# Nanobody replacements against a putative Wolbachia toxin

The target is a putative addiction module toxin from unclassified Wolbachia.

Target sequence: MEPKEYKIKFLESVDKKDLPRIPKKERETIKKAIAERLKTDPANRGEALRYGLKGYRRLKVGKCRVVYQINVIQYLVTVVSIKYRKDVYKKKIKSV

Starting nanobody, numbered sequentially like the target: EVQLVESGGGLVQAGGSLRLSCVASGITLSDHVLAWYRQPPGNERDWVATITGDFTQYADSVKGRFTVSRDNAKNTLYLQMNSLEPEDTATYYCWDLTGDIWGQGTLVTVSS

The predicted pose of the binder on its target:
Amino acid sequence: MEPKEYKIKFLESVDKKDLPRIPKKERETIKKAIAERLKTDPANRGEALRYGLKGYRRLKVGKCRVVYQINVIQYLVTVVSIKYRKDVYKKKIKSV
Amino acid sequence: EVQLVESGGGLVQAGGSLRLSCVASGITLSDHVLAWYRQPPGNERDWVATITGDFTQYADSVKGRFTVSRDNAKNTLYLQMNSLEPEDTATYYCWDLTGDIWGQGTLVTVSS
């Protein structure tokens, strides 16, 4: 049986900035969901991004959204953002 | 207080070059997924280029003419545009996908 699983990688900024802003218990839940849902067929998980950025998708996990890039040649998923769905800085973008 | 500010747009003759800058404040760009988009007059916003760490991608229409890069010391994203054509006329926006923030745009007009 050929392996069809994707290797999952996180941006350093996700590990050092996004994840620490999330309570530890939620972090574990999110990482488990990523590992289970995105290892196989990541192109059919989640939703396409609103702005049509090729190769990126978003997955809802609890109160957070997880944005990831898919490399189908290398079988690699890169997690590029993890934010609460009501992130404070959408408020800053709109109110300024 | 997080913002992205584009600059470097203007009027240029076909065949010319421009370098756009997108300076971030209130956020460190480092390994963020960053992109350039453009919106031609009367049209939808189109993807131009993406940079993620060591990885760059370009729309077919700009490959070989445009180069995206970043200078982390200046917290700045660049778009070098060479061999400009009238169809490159658009408002150019930078987008930090990781930070989910857009710049306000800078206008590029390429005359024939």

All structures and binding changes described here are computed predictions, not measurements.

## Trial 1: T28V+L97G+G99Y+I101D

The binder's Thr28 hydrogen-bonds through its backbone to target Lys17, and its Leu97 rests against target Leu49, Leu53, Tyr56 and Val67. Gly99 and Ile101, also in CDR3, have no stable partners. These replacements are predicted to diminish binding, and the variant cannot be placed reliably. Losing leucine's hydrophobic side chain is a plausible cause, though untested alone.

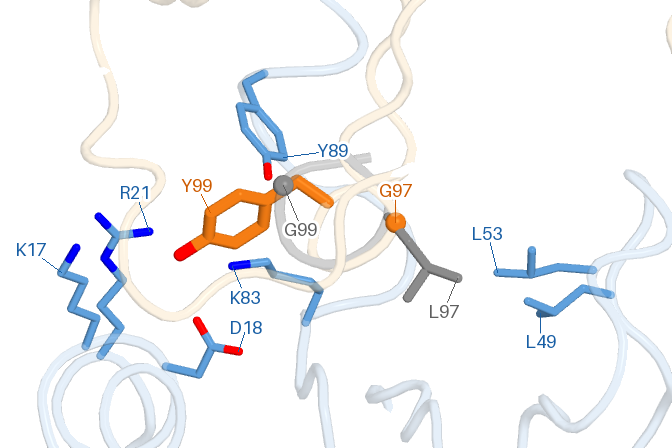
L97G and G99Y overlaid on the earlier pose near target Lys17, Leu49, Leu53 and Lys83, with old side chains gray, new ones orange and target residues blue. Here and below, any dashes link polar atoms that lie close in one sampled model; the text follows the consensus of the predictions, so the two can differ.

## Trial 2: T98S

Thr98 in the binder's CDR3 hydrogen-bonds to the backbone of target Val80, while its own backbone bonds to target Ser81. With serine, predicted affinity decreases, and no dependable pose emerges. The hydroxyl remains, so threonine's methyl group may help position the loop in this design.

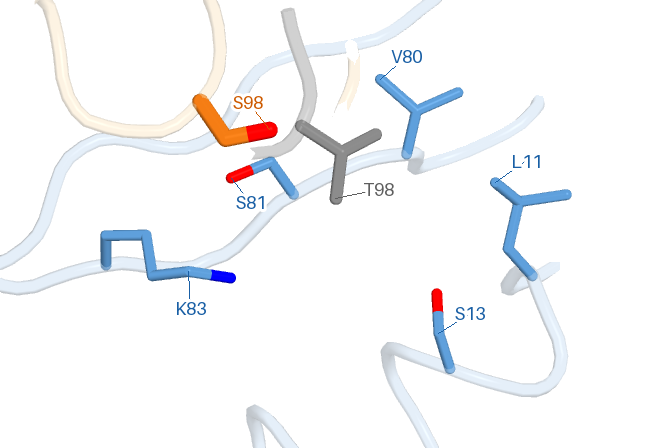
T98S beside target Leu11, Val80 and Ser81.

## Trial 3: D31E

The binder's Asp31, in CDR1, lies against target Leu11 and Ser13, hydrogen-bonding to Ser13 and to the backbone of Glu12 and Ser13. Glutamate is predicted to be damaging and leaves the pose uncertain. The charge is unchanged, suggesting that the longer side chain overshoots these partners.

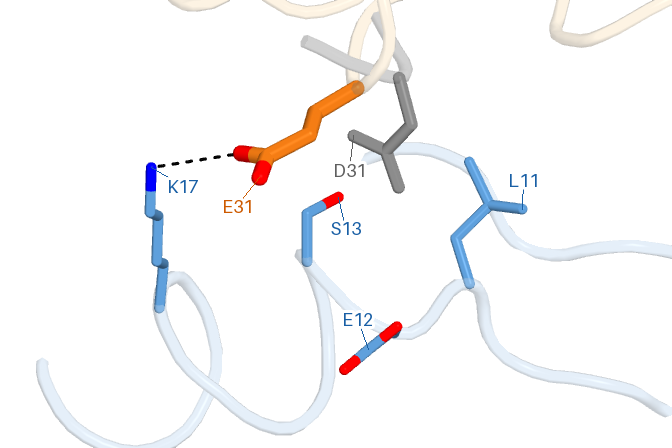
D31E beside target Leu11, Glu12 and Ser13.

## Trial 4: S30A+G99S+D100E+I101L

The binder's Ser30 only grazes target Ser13 and Lys17, and the other replaced residues make no lasting contact. The set is predicted to diminish binding. No reliable complex results, and the old contacts do not explain why.

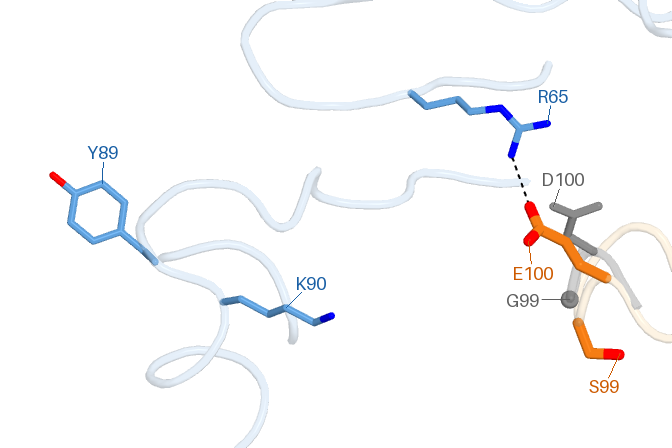
D100E and G99S near target Arg65, Tyr89 and Lys90.

## Trial 5: V33L+T52V+L97A+I101R

On the binder, Val33 contacts target Tyr56 and Val80, Thr52 hydrogen-bonds to Tyr56, Leu97 covers the hydrophobic patch around target Leu53, and Ile101 has no regular partner. Predicted affinity decreases, with no trustworthy pose. Valine cannot supply threonine's hydrogen bond and alanine covers less surface than leucine, so either could contribute.

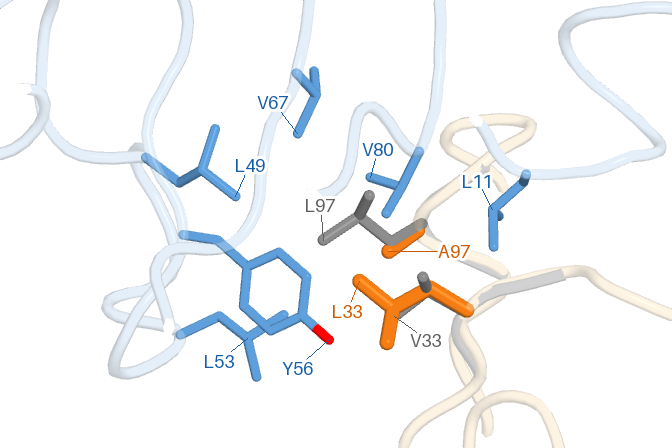
V33L and L97A overlaid on the earlier pose near target Leu53, Tyr56 and Val80.

## Trial 6: L97I

The binder's Leu97, which touches target Leu49, Leu53, Tyr56 and Val67, becomes its isomer isoleucine. This is predicted to boost binding, and the variant becomes the working design.

Ile97 keeps only the Leu53 contact, while the binder's framework Arg45 now meets target Tyr51. Further along CDR3, Thr98 leans on target Leu11 and Val80, and Asp100 forms salt bridges with target Arg65 and Lys86. Branching closer to the backbone may settle the loop while keeping the position hydrophobic.

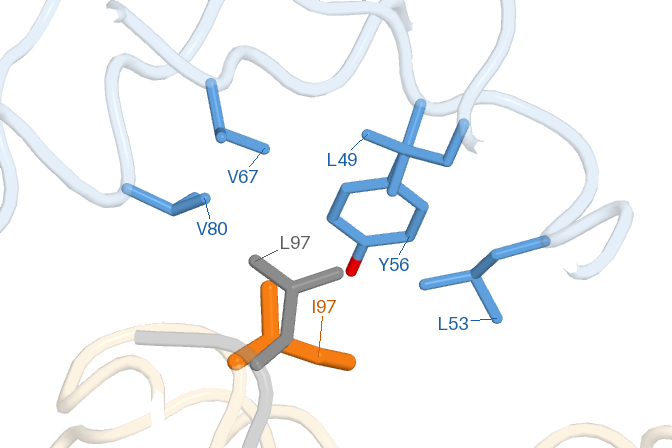
L97I among target Leu49, Leu53, Tyr56 and Val67.

## Trial 7: D31S+T98I+G99Y+D100E

The binder's Asp31 bonds to target Glu12 and Ser13, Thr98 to Val80 and Ser81, and Asp100 to Arg65 and Lys86, while Gly99 brushes Lys83. Predicted affinity decreases sharply, and the binder finds no convincing placement. Isoleucine lacks the hydroxyl that can bond to Val80, one of several possible causes.

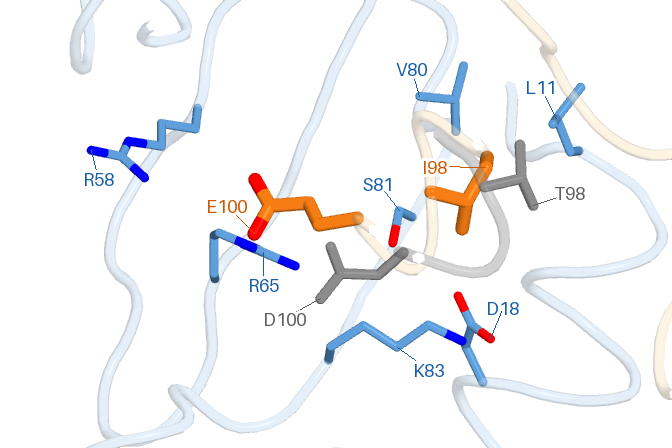
T98I and D100E overlaid on the earlier pose near target Arg65, Val80 and Ser81.

## Trial 8: H32Y+T50S+G99A+D100E

Three replaced binder residues make only glancing contact: His32 with target Ser13 and Lys17, Thr50 with Leu53 and Tyr56, and Gly99 with Lys83. Asp100 pairs with target Arg65 and Lys86. The combination is predicted to be severely damaging, and its pose is unresolved. Lengthening the acid may misalign those salt bridges, but D100E is not isolated.

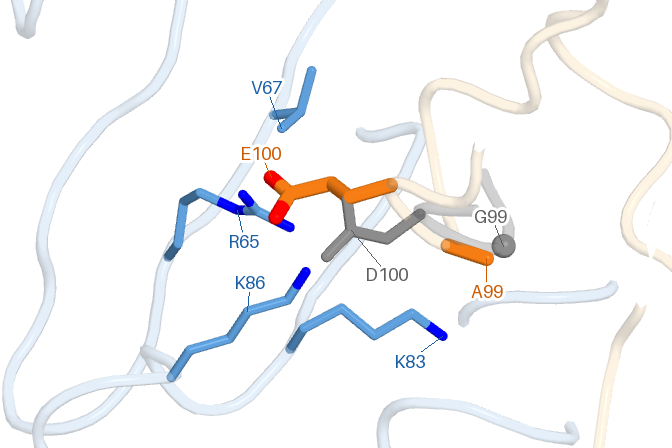
D100E and G99A overlaid on the earlier pose near target Arg65, Lys83 and Lys86.

## Trial 9: D100A

Alanine alone replaces the binder's Asp100, the partner of target Arg65 and Lys86. This is predicted to diminish binding greatly, leaving no credible pose. The carboxylate probably matters opposite this basic patch, although aspartate might also shape the loop.

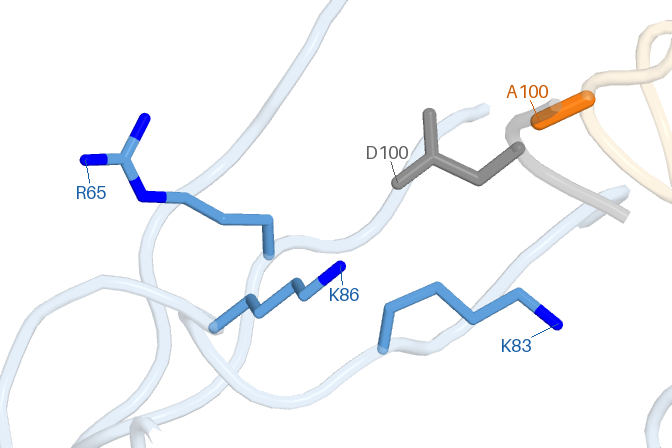
D100A near target Arg65, Lys83 and Lys86.

## Trial 10: T98N

The binder's Thr98 nestles against target Leu11 and Val80 and hydrogen-bonds with Val80 and Ser81. Asparagine brings a large decrease in predicted affinity and an indeterminate pose. Its amide can form hydrogen bonds, but may be too bulky for a place that suits a small hydroxyl side chain.

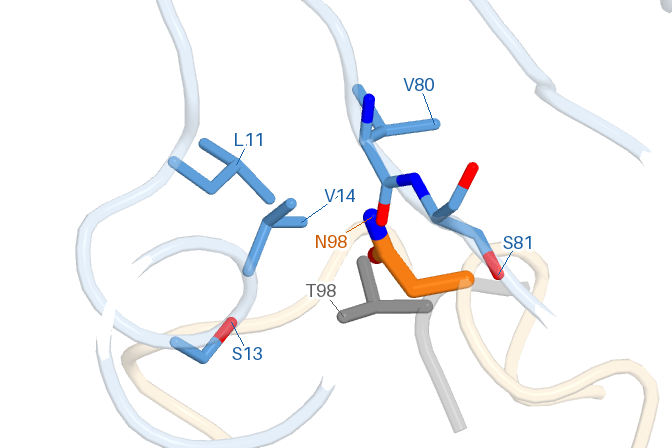
T98N overlaid on the earlier pose near target Leu11, Val80 and Ser81.

## Trial 11: I27L+T28V+T98E+D100G

The binder's Ile27 skims target Lys17, and Thr28 bonds to that lysine through its backbone. Thr98 engages target Leu11, Val80 and Ser81, and Asp100 pairs with Arg65 and Lys86. Together the replacements are predicted to be highly damaging, and no pose is well supported. Both CDR3 changes echo earlier losses, enlarging residue 98 and removing the acid at 100.

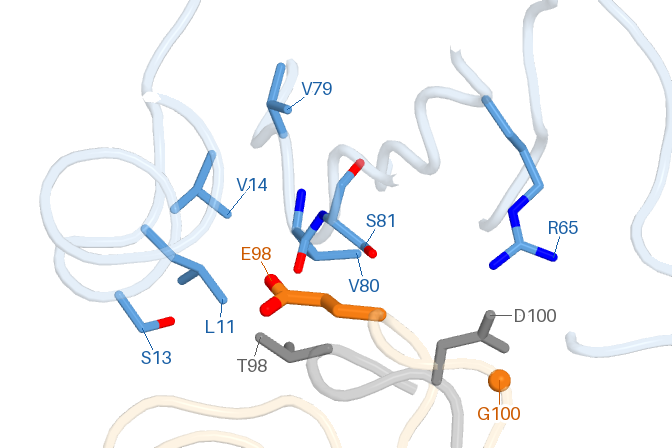
T98E and D100G overlaid on the earlier pose near target Arg65, Val80 and Ser81.

## Trial 12: T28S+V33A+T50I+D100Y

In the working design, Thr28 bonds to target Lys17, Val33 touches Tyr56 and Val80, Thr50 lightly meets Leu53 and Tyr56, and Asp100 pairs with Arg65 and Lys86. Predicted affinity decreases steeply.

The binder's Ser28 hardly reaches Lys17, and Ala33 retains only Val80. Ile50 presses against Leu53 and Tyr56, while Tyr100 lies along target Ser81, Lys83 and Val88. The added packing apparently cannot offset the lost polar interactions.

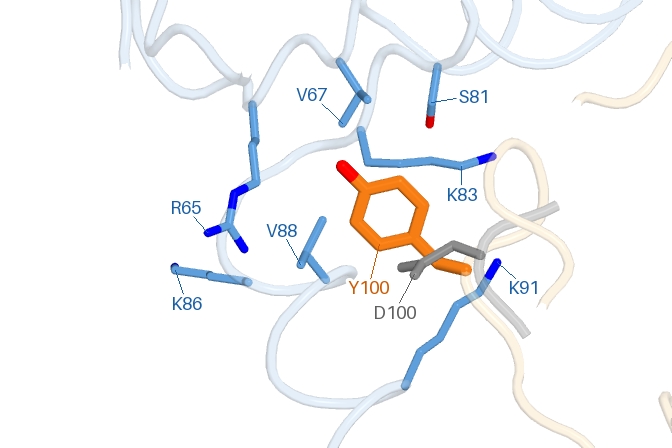
D100Y among target Arg65, Ser81, Lys83, Lys86 and Val88.

## Trial 13: T52K

Thr52, in the binder's CDR2, hydrogen-bonds to target Tyr56. Lysine here is predicted to diminish binding. The nanobody adopts a different pose, in which Lys52 forms a salt bridge with target Asp18, bonds to Ser13 and the Val80 backbone, and rests on Val80. The long, charged side chain may draw the binder away from a better overall fit.

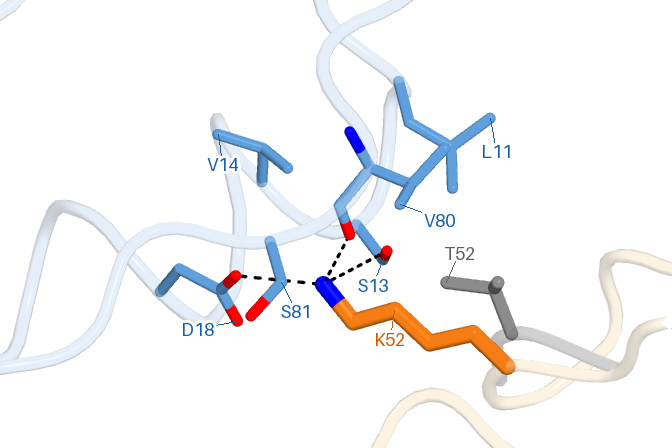
T52K near target Ser13, Asp18 and Val80, with the old binder overlaid on the new pose.

## Trial 14: V33A+T52Q+T98S+G99D

The binder's Val33 contacts target Tyr56 and Val80, and Thr52 bonds to Tyr56. Thr98 engages target Leu11, Val80 and Ser81, and Gly99 just reaches Lys83. The set is predicted to be advantageous and becomes the working design.

Ala33 keeps both contacts. Gln52 bonds to Tyr56 and also lies against it, as Thr50 now does. Ser98 gives up threonine's packing but keeps its hydrogen bonds and adds one from its backbone to Lys83. Asp99 forms a salt bridge with Lys83, despite sitting near the like-charged target Asp18, while Asp100 loses its bridge to Arg65.

Closer engagement of Tyr56 and Lys83 may explain the gain, but no single replacement can be credited. T98S alone lowered predicted affinity in the starting design, so its effect may depend on its neighbours.

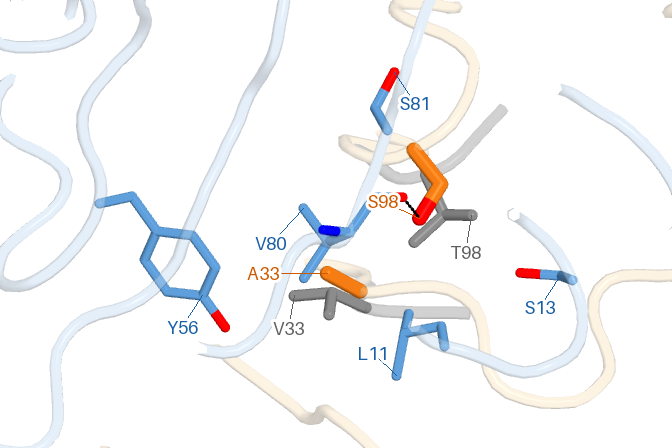
T98S and V33A near target Tyr56, Val80 and Ser81.

## Trial 15: T28M+D31W+F55V+D99H

The binder's Thr28 bonds to target Lys17, Asp31 bonds to Glu12 and Ser13, Phe55 grazes Gln69, and Asp99 pairs with Lys83 near Asp18. These replacements are predicted to diminish binding substantially, and the complex cannot be modelled with confidence. Removing both acids, with a bulky tryptophan at 31, probably disrupts polar anchors in CDR1 and CDR3.

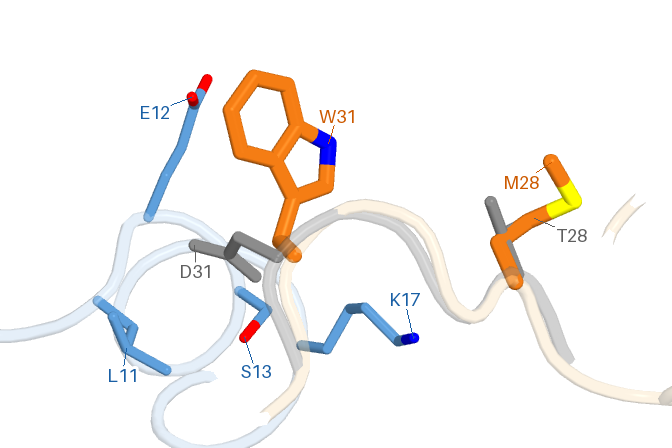
D31W and T28M overlaid on the earlier pose near target Glu12, Ser13 and Lys17.

## Trial 16: D31N

The binder's Asp31, set against target Leu11 and Ser13 and bonded to Glu12 and Ser13, becomes a neutral amide of similar size. Predicted affinity decreases.

Asn31 touches and hydrogen-bonds to Glu12 and bonds to Ser13 through its own backbone, but no longer engages the target backbone. The binder's Asp99 gains a salt bridge with target Lys17, while Ala33 and Gln52 lose their packing against Tyr56. Given the glutamate result, this position seems to need both aspartate's length and its carboxylate.

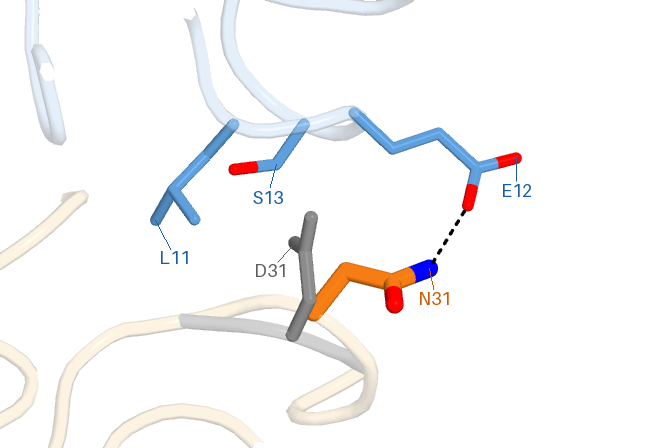
D31N beside target Leu11, Glu12 and Ser13.

## The final design: V33A+T52Q+L97I+T98S+G99D

The best design comes from trial 14. Its predicted affinity is far above that of the start, and its modelled interface carries moderate confidence.

Final sequence: EVQLVESGGGLVQAGGSLRLSCVASGITLSDHALAWYRQPPGNERDWVATIQGDFTQYADSVKGRFTVSRDNAKNTLYLQMNSLEPEDTATYYCWDISDDIWGQGTLVTVSS

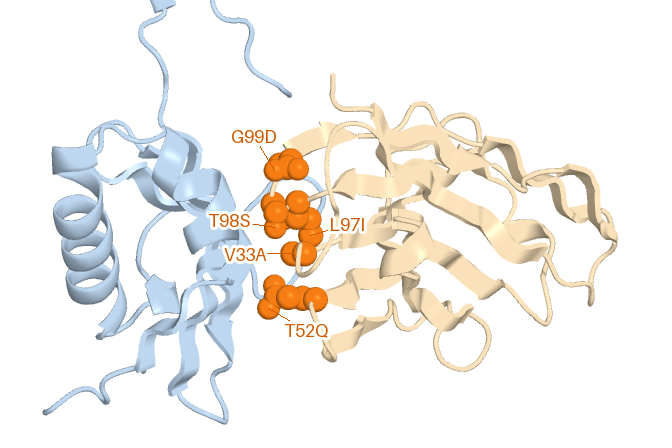
The whole final complex, with the target pale blue, the binder pale orange and side chains that differ from the start as orange spheres.

## What the predictions favor

In CDR1, the predictions favor aspartate at binder position 31, bonded to the target's Glu12 and Ser13 backbone, with Thr28 and His32 holding target Lys17.

The target's hydrophobic face takes the binder's Tyr37, Arg45 and Trp102 at Tyr51, and Trp47 and Ile97 at Leu53. These framework contacts are untested by replacement, whereas isoleucine is directly favored over leucine at 97. Target Tyr56 suits a small nonpolar residue at binder position 33 and a neutral hydrogen-bonding one at 52.

In CDR3, the favored pattern is a small hydroxyl side chain at 98 for the target's Val80 backbone, with aspartate at 99 facing Lys83, though Ser98 and Asp99 are favored only as part of a set. Asp100 is worth keeping: every variant that replaces it lowers predicted affinity, even though it is not among the final design's main contacts.

The predictions argue against lengthening or neutralizing Asp31, placing lysine at 52, enlarging residue 98, and trading the acid at 100 for an uncharged side chain.